Redesigning a nanobody against a bacterial 8-oxo-dGTP diphosphatase

The most distinctive residue of this site is a glutamate on the target's surface, one of four crowded into a single short stretch of helix. The target is 8-oxo-dGTP diphosphatase from a Planctomycetales bacterium, a member of a family known for clearing oxidized nucleotides. The binder is a nanobody of 114 residues. Structures and binding effects alike were computed, not measured, so the effects are plausible but remain predictions.

Target sequence: MSEPTRIGIAVVEHHGRFLVGRRGTDASLAGKAEFPGGKALPTESPAEAARRECEEETGLPVRIAAAYPTHVEAYEHDTVELHFFACELTQPSDDPCPEPLPPFRWVTRAELAELDFPSGNRHLLRFLTAATQIRQATDSPS
Starting nanobody: DVQLQESGGGLVQAGGSLRLSCAASGSLSAFYSVGWWRQAPGKEREFVARIKRSGDTYLADSVKGRFTISIDSAENTLALQMNRLKPEDTAVYYCFANNFKKYWGQGTQVTVSS

The predicted pose of the binder on its target:
Amino acid sequence: MSEPTRIGIAVVEHHGRFLVGRRGTDASLAGKAEFPGGKALPTESPAEAARRECEEETGLPVRIAAAYPTHVEAYEHDTVELHFFACELTQPSDDPCPEPLPPFRWVTRAELAELDFPSGNRHLLRFLTAATQIRQATDSPS
Amino acid sequence: DVQLQESGGGLVQAGGSLRLSCAASGSLSAFYSVGWWRQAPGKEREFVARIKRSGDTYLADSVKGRFTISIDSAENTLALQMNRLKPEDTAVYYCFANNFKKYWGQGTQVTVSS
């Protein structure tokens, strides 16, 4: 059995918005939404991959704040480990939404729930959007 | 510090092709990504294409299937092959590169006549 493919994924939240892109036109799952991320190099951890890929893909440097649960997808000829990390911007900014490199953009939590992500993201998205619903209920008790 | 020089702009009829090139004063392989933006008169600068160091590419929806971005490592040049050009592709095209900083070229005019 071959070693699993380890993917590091940066979930960047800033001022209540999330950094989300779109998969390239020639890539597998073309057109679907994605968080920044990519394959871990042999010499790096998935967390290091998430940080590196975020800066390279979006132009925005981040640090790892926490880890979400890892998700494992088993395919006929490959196993993929999706490692999700909560990330924070490292550069000081008065800008509530510093401009990322295209096709990345800042989306609200409500928009996040409407975007078409690959199935491997569904548990994370359920968690992220459920927190919005809980927050809205407590913020408007009257 | 890093200089980007575009070439290959000009006037072309609709349906035609044009190839833009961008040369850098340093190695293109040292950047996280390189790419092209464009700005039409009276509009904001818009993304066209970007290629990462890994070779993965991003293309704007408006140019998908018509434009191709590539790097010639031997010549240290970034290229944008533009096919089936439309009048709405008329713009100043800017070469872009980034590492921890963002670098822009001075731009080259592309004009597509109907």

Residues are numbered sequentially along each chain, not by an antibody scheme. The glutamate is the target's E57, and its neighbors are E53, E55 and E56. Beside this acidic helix lies a greasy loop, L101, P102, P103 and F104, and between them the site also offers R22, R23 and the backbone of several glycines. In the starting model, the binder's R50 hydrogen-bonded through its side chain to the backbone of E57 and P102 and packed on L101. K52 formed a salt bridge with E57, and D61 formed one with R22. Y32 lay against E56, Y58 against G24 and P103, F96 against L101, and the framework residues W37 and F47 against P102. Each design below carried two mutations and was compared with the best design so far, called the reference.

1. The first design carried L59I + N98F. In the starting nanobody, L59 in CDR2 came only marginally near the target's R22, and N98 in CDR3 made slight contact with E56, G59 and L101. With L59I + N98F in place, binding was predicted to rise, and the design became the reference. F98 now packed on G59 and L101, while I59 had no steady contact. A likely reason is that a large aromatic ring covers the greasy L101 better than a small polar asparagine, though the two mutations were not separated.

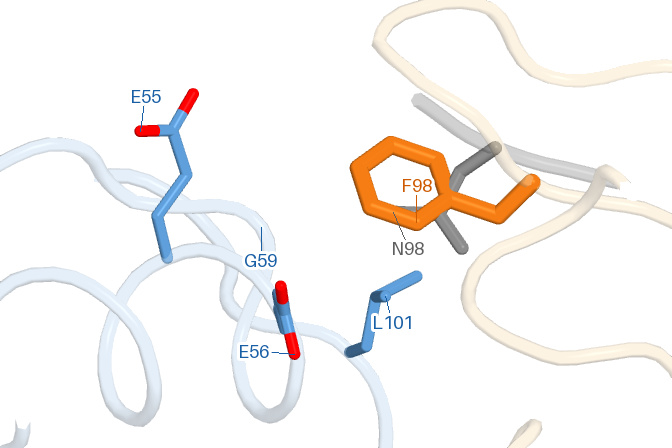
N98F in the binder, with the old side chain in gray, the new one in orange, and the target's E55, E56, G59 and L101 in blue. In every panel, a dashed line is a polar contact in that particular model; the text follows the consensus of the predictions, so the two can differ.

2. The second design added K52S + D56N, both in CDR2. K52 packed on the target's E57 and formed a salt bridge with it, whereas D56 had no steady contact. K52S + D56N in the binder, when compared with the reference, produced tighter predicted binding, and both mutations were kept. S52 and N56 each hydrogen-bonded to E57, and N56 also packed on it. Elsewhere, Y32 now packed on E55, R53 formed a salt bridge with E56, and S54 hydrogen-bonded to E53, while F100 lost its packing on E55. Removing a negative charge at position 56, close to the acidic helix, probably helped, but the pair must share the credit.

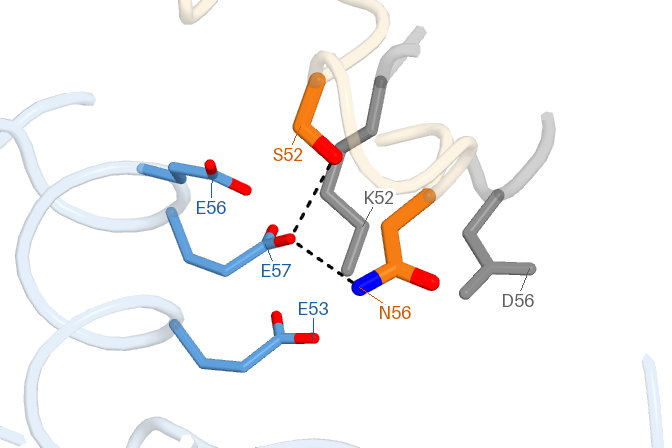
K52S and D56N in the binder, beside the target's E53, E56 and E57.

3. The third design tried Y58F + K102I. Y58 in CDR2 hydrogen-bonded to the target's E57 and packed on E57, P103 and F104, and K102 in CDR3 formed a salt bridge with the target's E99. Binding to the target under Y58F + K102I was predicted to be severely impaired, so the reference stood. F58 kept the packing but not the hydrogen bond, and I102 touched nothing steadily. S52 and S54 lost hydrogen bonds to E57, and N56 lost its packing there. Isoleucine has no charge with which to replace the salt bridge to E99, which may have contributed, but this design alone cannot say which mutation did the harm.

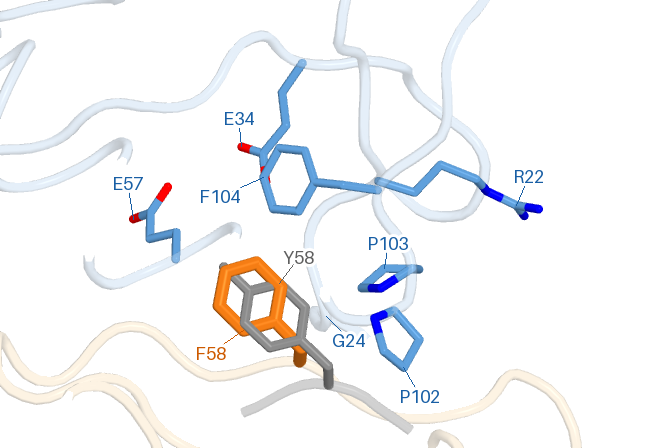
Y58F in the binder, near the target's E57, P102, P103 and F104, with R22, G24 and E34 also drawn.

4. The fourth design changed two neighbors in CDR1, Y32F + S33D. Y32 packed on the target's E55 and E56, while S33 made only faint contact with L101. With Y32F + S33D in place, binding was predicted to fall sharply, and neither mutation was kept. The model could not place this binder reliably, so there are no new contacts to read. One plausible factor is that D33 brought a negative charge to a site already rich in glutamates.

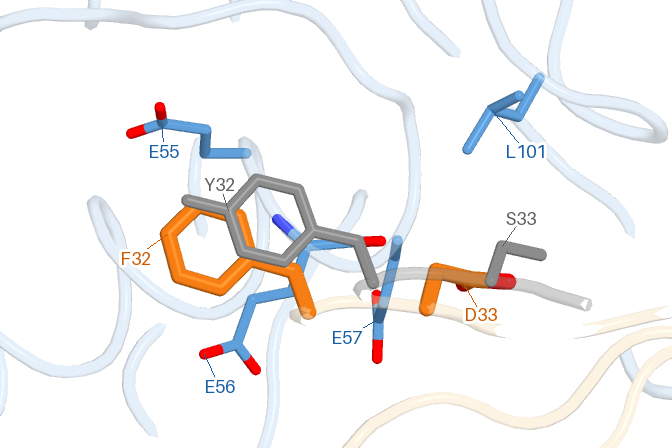
Y32F and S33D in the binder, beside the target's E55, E56, E57 and L101.

5. The fifth design carried N56D + Y58K. In the reference, N56 hydrogen-bonded to the target's E57 and packed on it, and Y58 hydrogen-bonded to E57 while packing on E57, P103 and F104. N56D + Y58K in the binder, when compared with the reference, produced far looser predicted binding, and the reference was unchanged. No dependable arrangement emerged, so the contacts cannot explain the loss. Lysine may pair with a glutamate, but it lacks the aromatic face that Y58 laid on P103 and F104, and that is a reasonable suspicion.

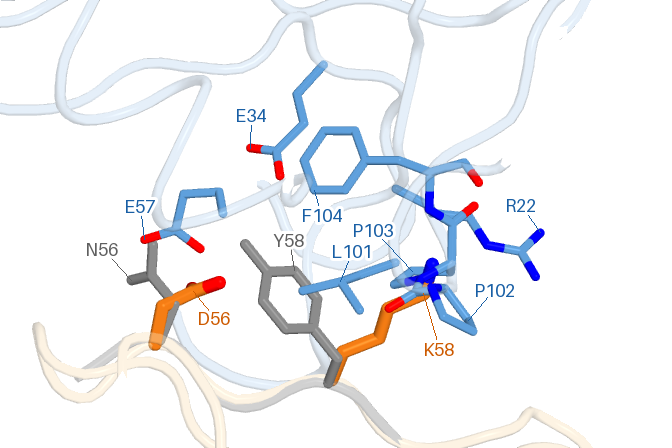
Y58K and N56D, laid onto the earlier design's pose, near the target's E57, L101, P102, P103 and F104, with R22 and E34 also drawn.

6. The sixth design carried R53S + N56F. R53 held a salt bridge with the target's E56, and N56 both hydrogen-bonded to E57 and packed on it. Binding to the target under R53S + N56F was predicted to be badly impaired, and both mutations were dropped. Again the model settled on no trustworthy pose. Serine is too short and uncharged to replace arginine's salt bridge, which probably mattered, though N56F may have done damage of its own.

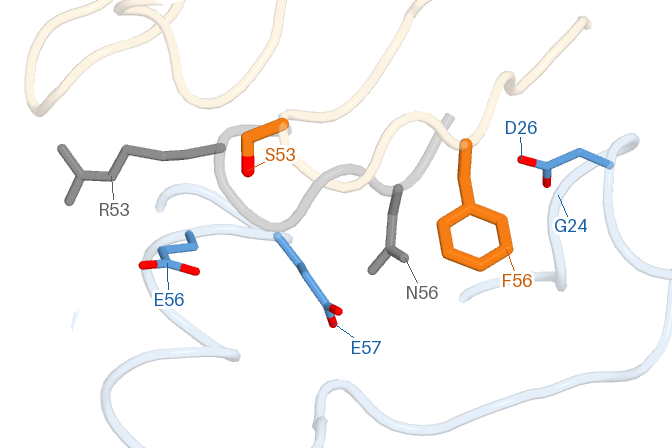
R53S and N56F in the binder, beside the target's E56 and E57, with G24 and D26 also drawn.

7. The seventh design carried N56H + F96Y. N56 made the same contacts with the target's E57 as before, and F96 in CDR3 packed on L101. With N56H + F96Y in place, binding was predicted to fall, clearly but less drastically than in the preceding design, and the reference stayed. H56 kept both the hydrogen bond and the packing on E57. Y96, however, made only slight contact with L101, and S54 lost its hydrogen bond to E57. Tyrosine's polar hydroxyl may suit the greasy L101 less well than plain phenylalanine does.

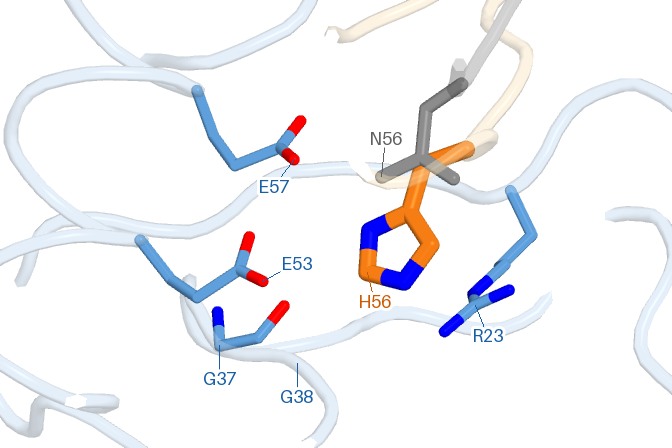
N56H in the binder, near the target's E53 and E57, with R23, G37 and G38 also drawn.

8. The eighth design carried S54H + Y58N. S54 hydrogen-bonded to the target's E53 and E57, and Y58 hydrogen-bonded to E57 and packed on E57, P103 and F104. S54H + Y58N in the binder, when compared with the reference, produced much looser predicted binding, and neither was carried forward. The binder shifted on the target. H54 only grazed E53 and E57, while N58 hydrogen-bonded through its side chain to the backbone of R22 and packed on P103 alone. F100 gained packing on E55, but Y32 lost its own there, and R50 lost both its hydrogen bond to the backbone of E57 and its packing on L101. Asparagine is probably too small and polar to replace tyrosine's ring against the loop.

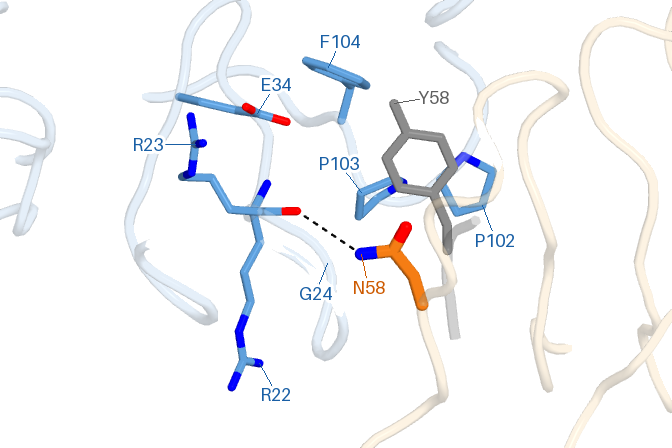
Y58N in the binder, near the target's R22, P103 and F104, with R23, G24, E34 and P102 also drawn.

9. The ninth design carried R50F + N56K. R50 hydrogen-bonded through its side chain to the backbone of the target's E57 and P102 and packed on L101, while N56 engaged E57. Binding to the target under R50F + N56K was predicted to be greatly impaired, so the reference held. The model gave no reliable pose. Phenylalanine could still pack on L101, but its side chain cannot form hydrogen bonds, which is the likeliest weakness here.

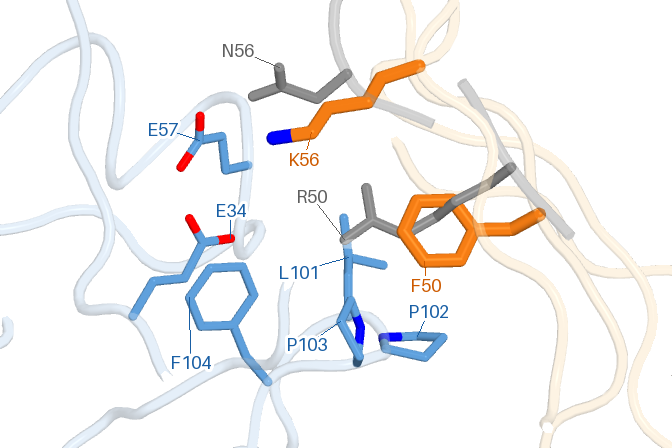
R50F and N56K in the binder, beside the target's E57, L101 and P102, with E34, P103 and F104 also drawn.

10. The tenth design carried S54H + F98L. S54 hydrogen-bonded to the target's E53 and E57, and F98 packed on G59 and L101. With S54H + F98L in place, binding was predicted to drop steeply, and both mutations were discarded. With no dependable pose, the contacts do not explain why. Histidine is much bulkier than serine and may fit poorly beside the helix, but the change from phenylalanine to leucine could equally be involved.

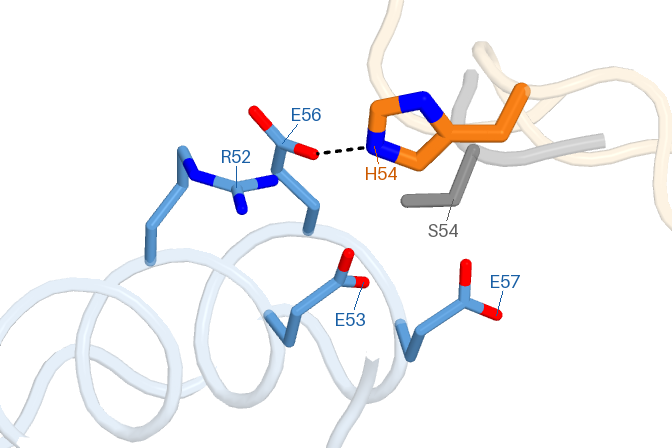
S54H in the binder, beside the target's E53, E56 and E57, with R52 also drawn.

11. The eleventh design carried Y58F + F100G. Y58 hydrogen-bonded to the target's E57 and packed on E57, P103 and F104, and F100 made only slight contact with E55. Y58F + F100G in the binder, when compared with the reference, produced tighter predicted binding, and this design became the new reference. F58 kept all the packing, and G100 touched nothing steadily. The hydrogen bonds from S52 and S54 to E57 disappeared, as did N56's packing there, so the contact changes do not account for the gain. The same losses accompanied Y58F + K102I, which makes the loss of K102 a stronger suspect in that earlier failure.

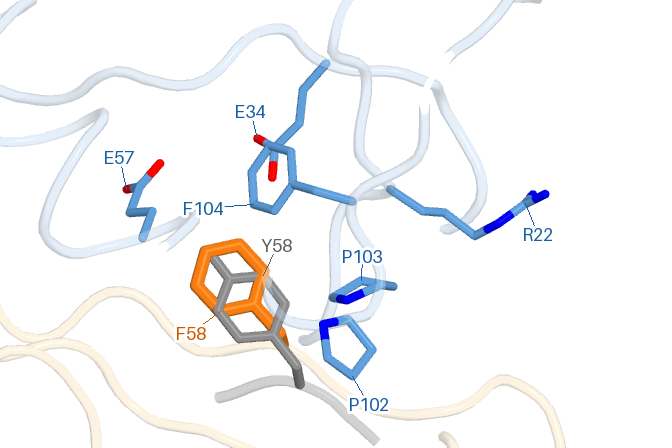
Y58F in the binder, near the target's E57, P103 and F104, with R22, E34 and P102 also drawn.

12. The twelfth design carried Y32M + N56W. Y32 packed on the target's E55 and E56, and N56 now hydrogen-bonded to E57 and, through its side chain, to the backbone of G37. Binding to the target under Y32M + N56W was predicted to be essentially preserved, and with no gain the reference was retained. M32 packed on the same two glutamates. W56 kept both hydrogen bonds and packed on R23 and E57. Tryptophan's large surface probably allowed the extra packing, but it brought no net benefit in this pair.

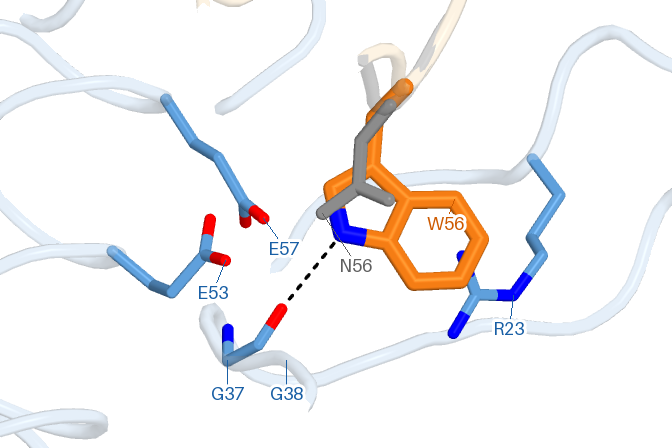
N56W in the binder, beside the target's R23, G37 and E57, with G38 and E53 also drawn.

13. The thirteenth design carried N56D + F58Y. N56 hydrogen-bonded to the target's E57 and the backbone of G37, and F58 packed on E57, P103 and F104. With N56D + F58Y in place, binding was predicted to fall plainly, and the reference did not change. D56 sat close to E53 and E57, all three negatively charged. Y58 packed on P103 and F104 but no longer on E57, and F47 lost its packing on P103. Repulsion between like charges is the most natural explanation, though F58Y may have added to the loss.

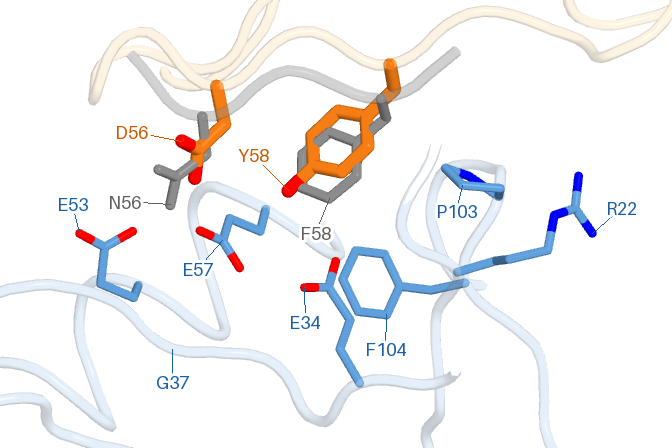
F58Y and N56D in the binder, near the target's G37, E53, E57, P103 and F104, with R22 and E34 also drawn.

14. The fourteenth design carried R50A + N56R. R50 reached the backbone of the target's E57 and P102 with side-chain hydrogen bonds and packed on L101, while N56 hydrogen-bonded to E57 and the backbone of G37. R50A + N56R in the binder, when compared with the reference, produced far looser predicted binding, and neither mutation was kept. The pose was again unreliable. Alanine's short side chain can make none of arginine's hydrogen bonds, a likely cause, and an added positive charge at position 56 did not compensate.

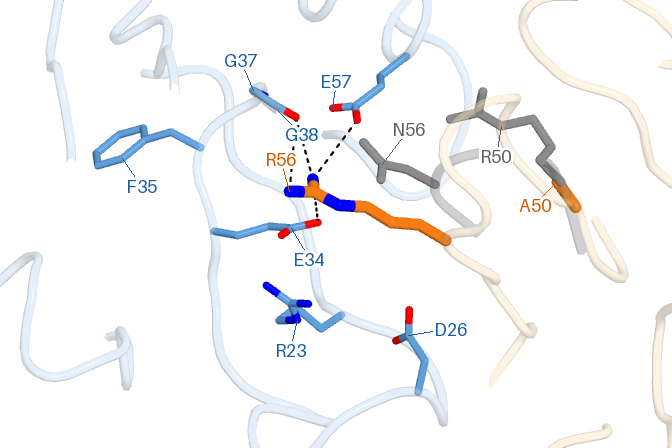
R50A and N56R in the binder, beside the target's G37 and E57, with R23, D26, E34, F35 and G38 also drawn.

15. The fifteenth design carried R53Y + F58R. R53 packed on the target's E56 and formed a salt bridge with it, and F58 packed on E57, P103 and F104. Binding to the target under R53Y + F58R was predicted to be heavily impaired, and the reference remained as it was. No steady pose was found. Tyrosine cannot supply arginine's positive charge to E56, and this probably hurt, although the loss of the ring at position 58 may have hurt as well.

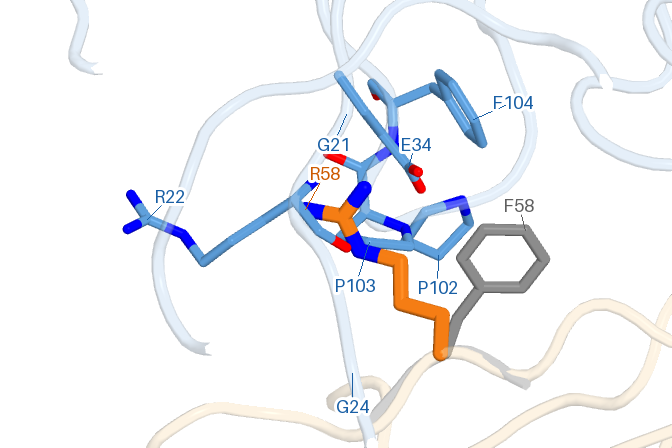
F58R, laid onto the earlier design's pose, near the target's R22, P102, P103 and F104, with G21, G24 and E34 also drawn.

The best design overall was therefore the one that introduced Y58F + F100G. It also carried L59I, N98F, K52S and D56N, and its predicted binding was far better than that of the starting nanobody.

Best design: DVQLQESGGGLVQAGGSLRLSCAASGSLSAFYSVGWWRQAPGKEREFVARISRSGNTFIADSVKGRFTISIDSAENTLALQMNRLKPEDTAVYYCFAFNGKKYWGQGTQVTVSS

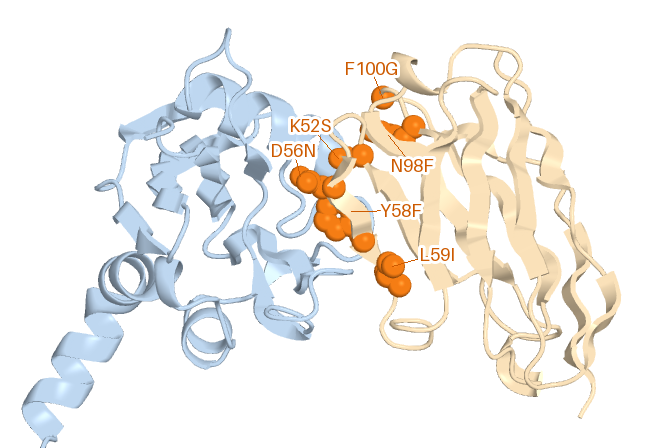
The whole final complex, with the target in pale blue, the binder in pale orange, and the side chains that differ from the start shown as orange spheres.

What this target wants from a binder follows from its two surfaces, an acidic helix and a greasy loop. Because mutations always came in pairs, these lessons are what the predictions favor, not proven rules.

Against the helix, the predictions favor arginine at position 53, where it can pair with E56; serine and tyrosine both appeared in failed designs. Position 54 seems to want a small serine, since histidine failed with two different partners. At position 56, asparagine served best and tryptophan was tolerated. Aspartate there is best avoided near E53 and E57, and lysine, arginine and phenylalanine fared no better in their pairs. Serine at position 52 worked well alongside N56, but was not tested apart from it.

Where helix meets loop, arginine at position 50 appears central, because it hydrogen-bonds to the backbone of E57 and P102; phenylalanine and alanine both came with large losses. Against the loop, position 58 calls for an aromatic ring, with lysine, asparagine and arginine all linked to failures. Whether phenylalanine truly beats tyrosine there remains open. Phenylalanine is also favored at positions 96 and 98, over L101.

Two positions are less settled. Position 32 accepted methionine in place of tyrosine, and keeping K102 looks prudent for its possible pairing with E99. W37, F47 and D61 were never varied, so their contacts suggest a role but do not test it.